# Side-chain variation in a minibinder against a DUF2147 protein

## The starting design and its pose

The starting design was a 63-residue minibinder, modelled with a loop and two helices against a DUF2147 domain-containing protein from Pseudomonadota. All structures and outcomes described here were computed, and none was measured experimentally.

Target sequence: MKLSMKTKAIVLAGLTTLSMSVMAAEPIIGTWQTYEDGQAKAQVRISQSGNTFTGVLVHGNTEKAKKYEGKTVLVGFKSVGNNAYEGKAKDPRWGFGLPATINVNGSHLSIKVPVKGSQTWSRIK

Starting binder sequence: SEYAEDDIFFKGGLALSEEELILFDRLYNILKPKFLKQGFSREAAFDKSSAILTEIIRELRAQ

Here is the predicted structure of the unmutated complex.
Amino acid sequence: MKLSMKTKAIVLAGLTTLSMSVMAAEPIIGTWQTYEDGQAKAQVRISQSGNTFTGVLVHGNTEKAKKYEGKTVLVGFKSVGNNAYEGKAKDPRWGFGLPATINVNGSHLSIKVPVKGSQTWSRIK
Amino acid sequence: SEYAEDDIFFKGGLALSEEELILFDRLYNILKPKFLKQGFSREAAFDKSSAILTEIIRELRAQ
């Protein structure tokens, strides 16, 4: 009869599944066409920096809008779930922005500001 | 106090003075969180806050 020695238990570590976090592109990111009275007004590029999204007016379709090319017009937007975002819509002539809610639905972006109303923008890219 | 030109995004809407815009922003940031805390959806909190702000602005202008 064999007497057992002190046994070293070697636990074979299971395969560590490397979970890659697949970050889907945030639906708000892209370039969006805005309208005034049914006509093209400006194009806004929305990009991400950390956990916030910023919109820059990259092209003005009207002479009024061209004056604001390169200016930030959406500030401090954050995801609130369900393809919705909250932040500020900023007129570059002012030192502050208005509170705004964005909802993205496919190739359309709805933006609304309390009291002022709502608009729908179309994705360009 | 002079009203600014229409907002770059919202032509023809209610034009607000700078003082009204500041008041509007401050009140909205008070109202919306209170409605959310009461259990309203974000959409309902937005709508309720917007309605109150609209009435406040109308009252101030009627004086």

The binder's loop laid Ile8, Phe9 and Phe10 against a largely β-stranded surface that included target Val73, Val113 and Trp121. Its first helix passed over target Trp94, Phe96, Leu98 and Pro99, while its second reached from target Val80 and Glu86 to the segment between Lys112 and Val115. Each variant was built on the best design so far, the incumbent, and compared with it.

## The second helix and the loop

From what the model said, S50V likely diminished binding severely. Binder Ser50, on the second helix, had rested against target Pro114 and hydrogen-bonded to the backbone of Val115. The variant yielded no reliable pose, but valine lacks a hydroxyl and adds branched bulk, so a lost hydrogen bond or crowding was a plausible cause.

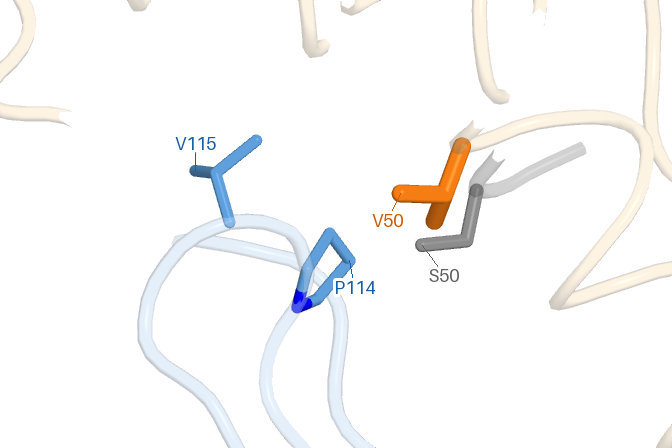
The S50V swap beside target Pro114 and Val115, with the old side chain in gray, the new one in orange and target residues in blue. Throughout, dashed lines are the polar contacts of just the one model drawn; the discussion ignores those that don't recur across predictions.

Per the model, binding moved downward from the incumbent after the paired loop swaps I8F and F10K. Binder Ile8 had touched target Tyr68 and Asp91, whereas Phe8 lay among residues including Val44, Leu57 and Trp121. Binder Phe10 had covered target Val113 and the strand from Lys116 to Gln119, but Lys10 only grazed Lys116. Lost nonpolar packing may have outweighed the new aromatic contacts, although neither swap was isolated.

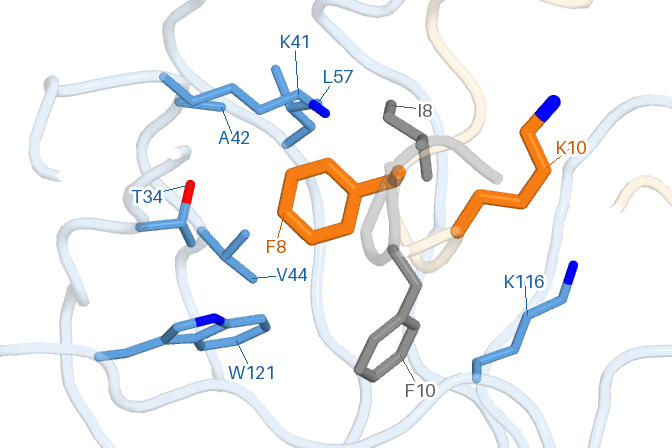
I8F and F10K with target residues including Val44, Leu57, Lys116 and Trp121.

The F46D variant seemed, in the prediction, to bind far less strongly than the incumbent. From the second helix, binder Phe46 had pressed its ring against target Lys112, Val113 and Pro114. Aspartate could not be placed with confidence; a short, charged side chain was presumably a poor cover for this patch, even with a lysine nearby.

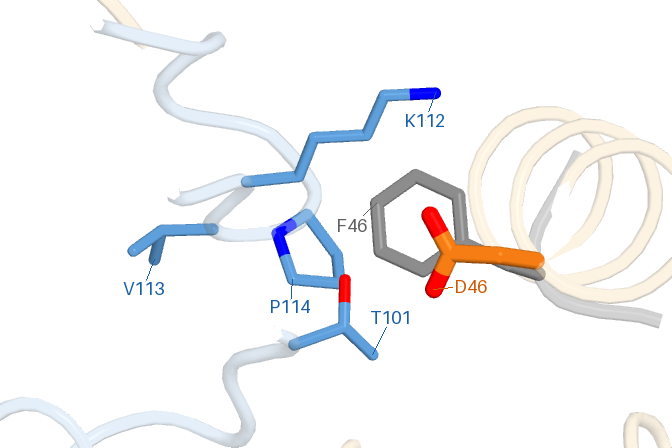
F46D with target Thr101, Lys112, Val113 and Pro114.

Engineered into the incumbent, R42D was predicted to loosen binding greatly. Binder Arg42, a helical turn from Phe46, had lain against target Val80 and formed a salt bridge with Glu86. No dependable pose emerged, but reversing the charge probably replaced attraction with repulsion while also shortening the side chain's reach.

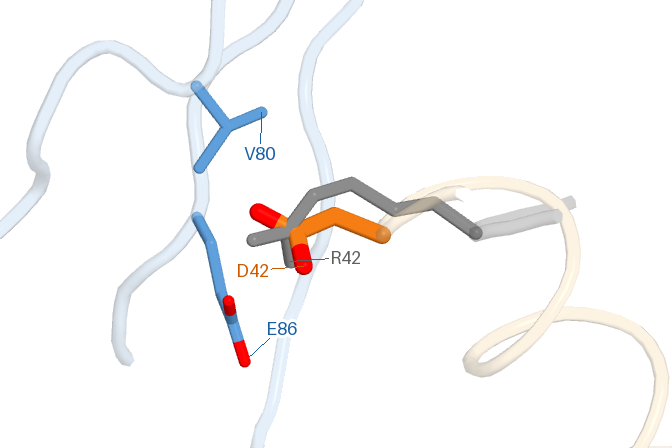
R42D with target Val80 and Glu86.

## The loop along the target's strands

In silico, F9Y left affinity essentially unaltered. Like binder Phe9, the tyrosine contacted target Val73, Ala89 and Trp121, and it added contact with Lys90 and a hydrogen bond to the Val73 backbone. That bond may only have repaid the cost of removing water from the hydroxyl. Binder Asp6 also came near the like-charged target Glu36. The swap was not kept.

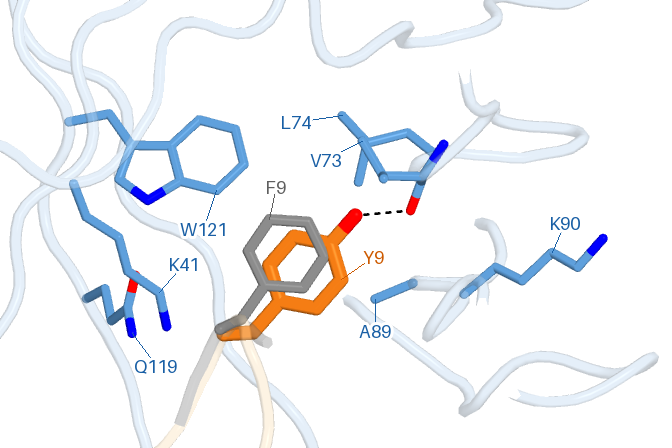
F9Y with target residues including Val73, Ala89, Lys90 and Trp121.

The model suggested that L14H likely had little effect on binding. Histidine preserved the contact of binder Leu14 with target Val115, although a backbone hydrogen bond to target Lys116 disappeared. This loop position appeared to tolerate a more polar side chain, and the incumbent stayed as it was.

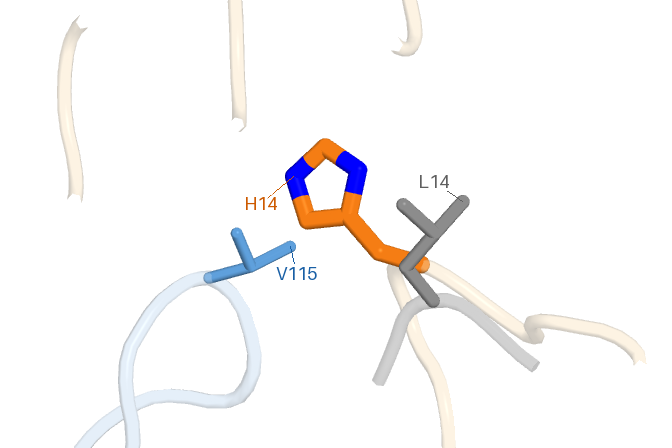
L14H beside target Val115.

After F10N, computed binding fell below that of the incumbent. Where the binder's ring had spread across target Val113 and Lys116 to Gln119, asparagine made only glancing contact with Glu36, Lys116 and Gln119. Binder Lys11 also lost its salt bridge to target Asp37. Made alone, this swap supported the inference that position 10 needed a nonpolar surface against the strands.

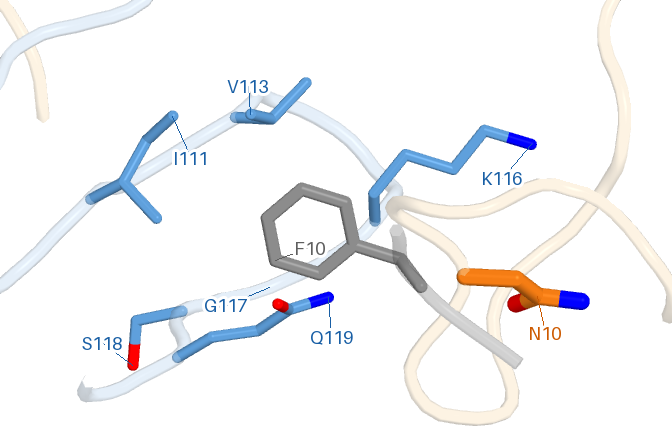
F10N with target Ile111, Val113 and Lys116 to Gln119.

## Packing across the loop and second helix

The variant combining F9I and F46Q appeared in the model to bind less strongly than the incumbent. Binder Ile9 retained target Val73 and reached Leu57, but gave up Ala89 and Trp121. Binder Gln46 left the target's Lys112 to Pro114 patch, touching Thr101 and hydrogen-bonding to Glu86 instead. Both swaps removed an aromatic ring, and either could have caused the decline.

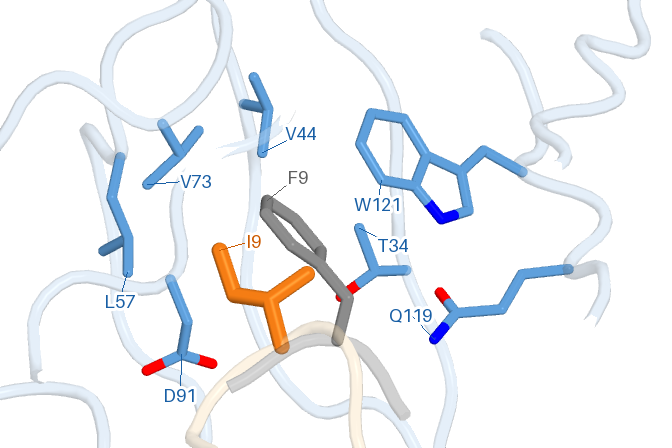
F9I with target residues including Leu57, Val73, Asp91 and Trp121.

Introduced alone, F46N was expected to loosen binding. The complex was too uncertain for new contacts to be assigned. Asparagine resembles aspartate in size but is neutral, so the result suggested that losing the binder's ring against target Val113 and Pro114 was costly even without an added charge.

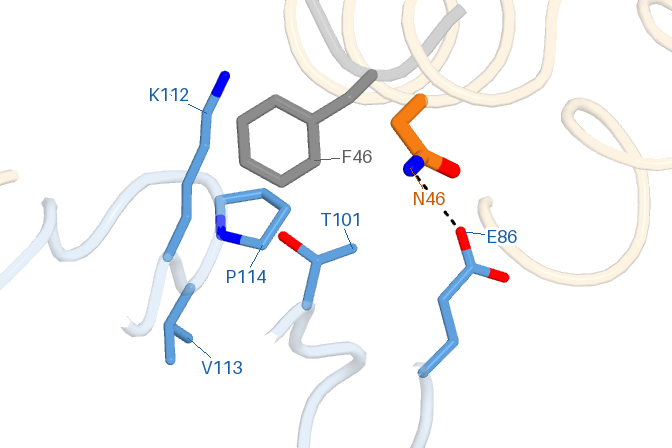
F46N with target Glu86, Thr101 and Lys112 to Pro114.

In silico, I8V with L53W lowered the expected affinity. The shorter binder Val8 lost the contacts of isoleucine and merely brushed target Leu57. On the second helix, binder Trp53 settled against target Val115, which Leu53 had scarcely reached, but the hydrogen bond from binder Ser50 to that residue vanished. Binder Phe24 and Tyr28 also parted from target Val115 and Pro114, respectively. Looser loop packing, displacement by the bulky indole, or both may have been responsible.

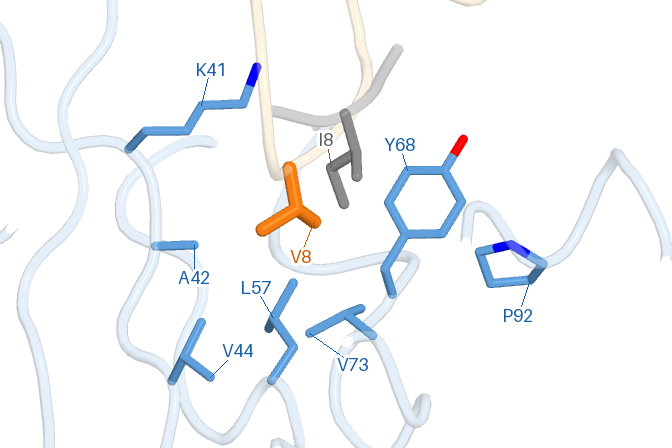
I8V with target residues including Lys41, Leu57, Tyr68 and Pro92.

According to the model, R42N together with F46Y likely diminished binding. Neither new side chain could be positioned reliably. Asparagine could not have reproduced the binder's salt bridge to target Glu86, while tyrosine kept a ring but added a polar hydroxyl. The pairing left open whether tyrosine alone would have been tolerated.

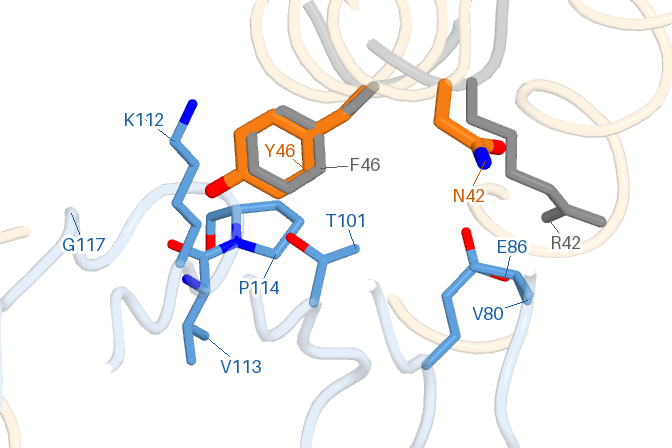
R42N and F46Y with target residues including Val80, Glu86 and Lys112 to Pro114.

## Both helices and the polar contacts

Per the model, binding moved upward after L21M and K32Y, both on the first helix. Binder Met21 met the same target residues as leucine had, Trp94, Phe96 and Leu98, and its flexible thioether may have fitted their aromatic surface better. Binder Tyr32 replaced the lysine's salt bridge to target Glu86 with a hydrogen bond and packing against the same residue. The gain could not be assigned to either swap, and both were carried forward in the new incumbent.

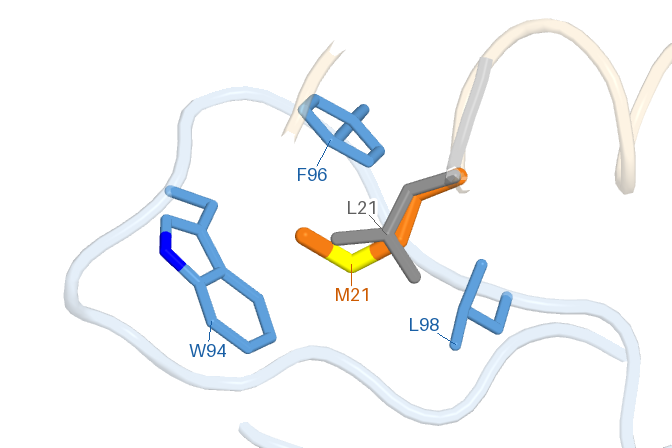
L21M with target Trp94, Phe96 and Leu98.

The variant bearing D6N and F46Q seemed, as modelled, to bind less strongly than this incumbent. Binder Asp6 had by now formed a salt bridge with target Lys64 alongside its backbone hydrogen bond to Arg93, whereas Asn6 simply leaned on Arg93. Binder Gln46 again left the phenylalanine's patch, this time hydrogen-bonding to target Thr101. The result matched earlier losses of that ring, though D6N may have contributed.

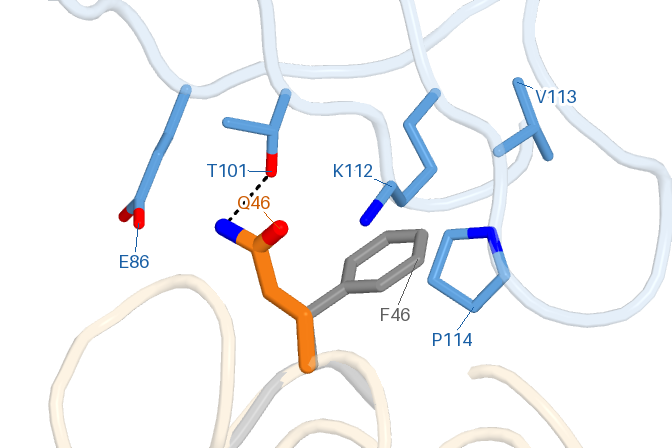
F46Q with target Glu86, Thr101 and Lys112 to Pro114.

Built into the incumbent, K11S and S50D were predicted to preserve binding. In the loop, binder Ser11 hydrogen-bonded to target Glu36, while the lysine's salt bridge to target Asp37 was lost. Binder Asp50 retained both the contact with target Pro114 and a hydrogen bond to the Val115 backbone. Set beside S50V, this suggested that a small polar side chain suited the site, although the two swaps could have offset each other. Neither was retained.

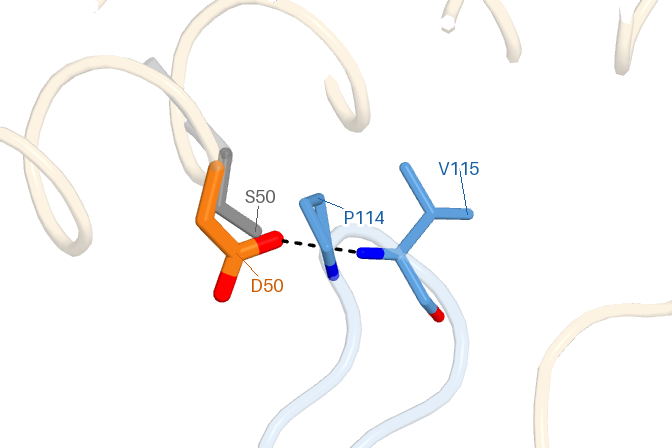
S50D with target Pro114 and Val115.

## Around the target's Pro114 and Val115 turn

In silico, F10P made no appreciable difference to affinity. The binder's proline kept contact with target Val113 and Gly117 to Gln119, exchanging Lys116 for Ile111. Its compact nonpolar ring apparently supplied the packing that lysine and asparagine had not, implying that aromaticity was dispensable here. The incumbent kept Phe10.

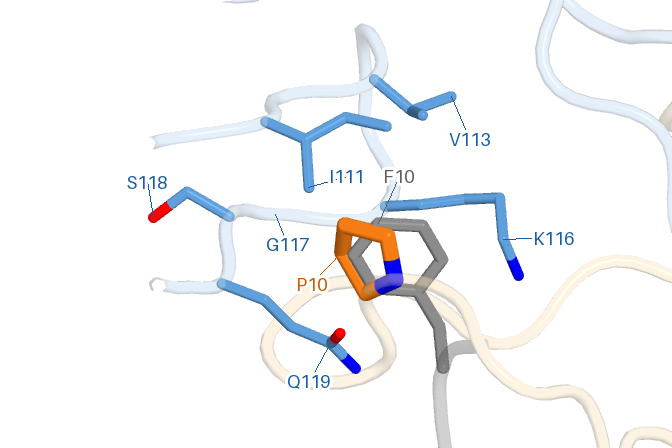
F10P with target Ile111, Val113 and Lys116 to Gln119.

By the model's account, F46A likely weakened binding sharply. No trustworthy pose was obtained once the binder's ring over target Lys112, Val113 and Pro114 was cut back to a methyl group. Because alanine is nonpolar and favors helices, lost packing surface was a likelier explanation than unsuitable polarity or a disrupted helix.

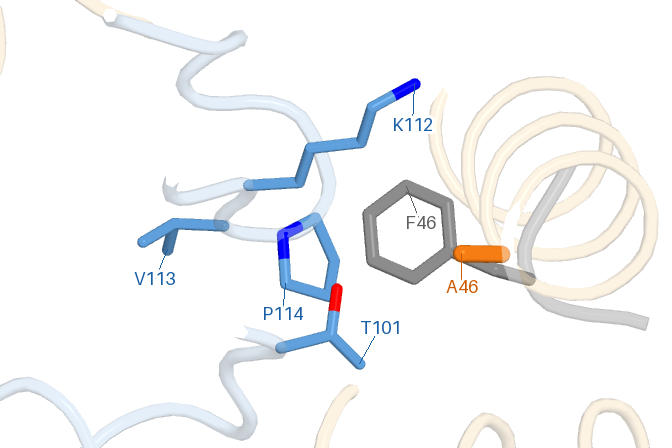
F46A with target Thr101 and Lys112 to Pro114.

Predicted binding moved far upward from the incumbent after F24V. On the first helix, binder Phe24 had touched target Pro114 and Val115, whereas valine touched only Val115. The contacts did not explain so large a gain, though a smaller side chain might have eased crowding around the target's turn. The swap was carried forward.

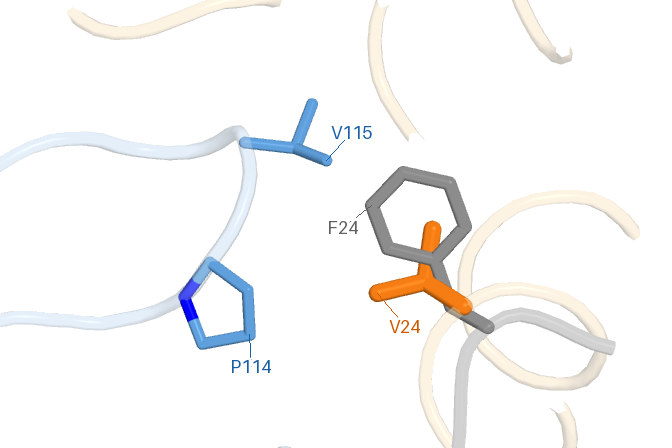
F24V with target Pro114 and Val115.

## The interface as a whole

The best design carried L21M, F24V and K32Y. It ranked far above the starting design, and its interface was predicted with confidence.

Final binder sequence: SEYAEDDIFFKGGLALSEEEMILVDRLYNILYPKFLKQGFSREAAFDKSSAILTEIIRELRAQ

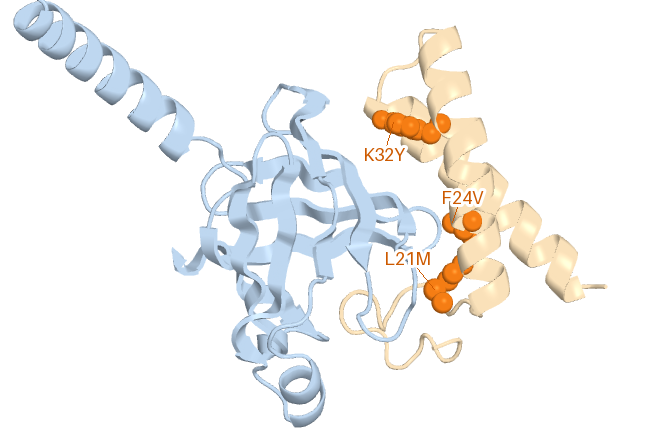
The whole final complex, with the target in pale blue, the binder in pale orange and the side chains from L21M, F24V and K32Y as orange spheres.

The predictions favored a binder that fitted closely around the target's Lys112 to Val115 segment. This meant phenylalanine at binder position 46, valine in preference to phenylalanine at 24, and a small side chain at 50 able to hydrogen-bond to the target backbone. Near target Glu86, they favored keeping binder Arg42, although the final model showed it contacting only target Val80. Binder Tyr32 against Glu86 and Met21 against the target's Trp94, Phe96 and Leu98 were supported only as a pair.

In the binder's loop, the preferred side chains were phenylalanine or tyrosine at 9 and a nonpolar ring, phenylalanine or proline, at 10. Ile8 was the safer choice, though its replacements were tested only alongside other swaps. The predictions disfavored small or polar residues at 46, aspartate at 42, valine at 50 and polar side chains at 10, and a new hydrogen bond or added bulk did not by itself assure better predicted binding.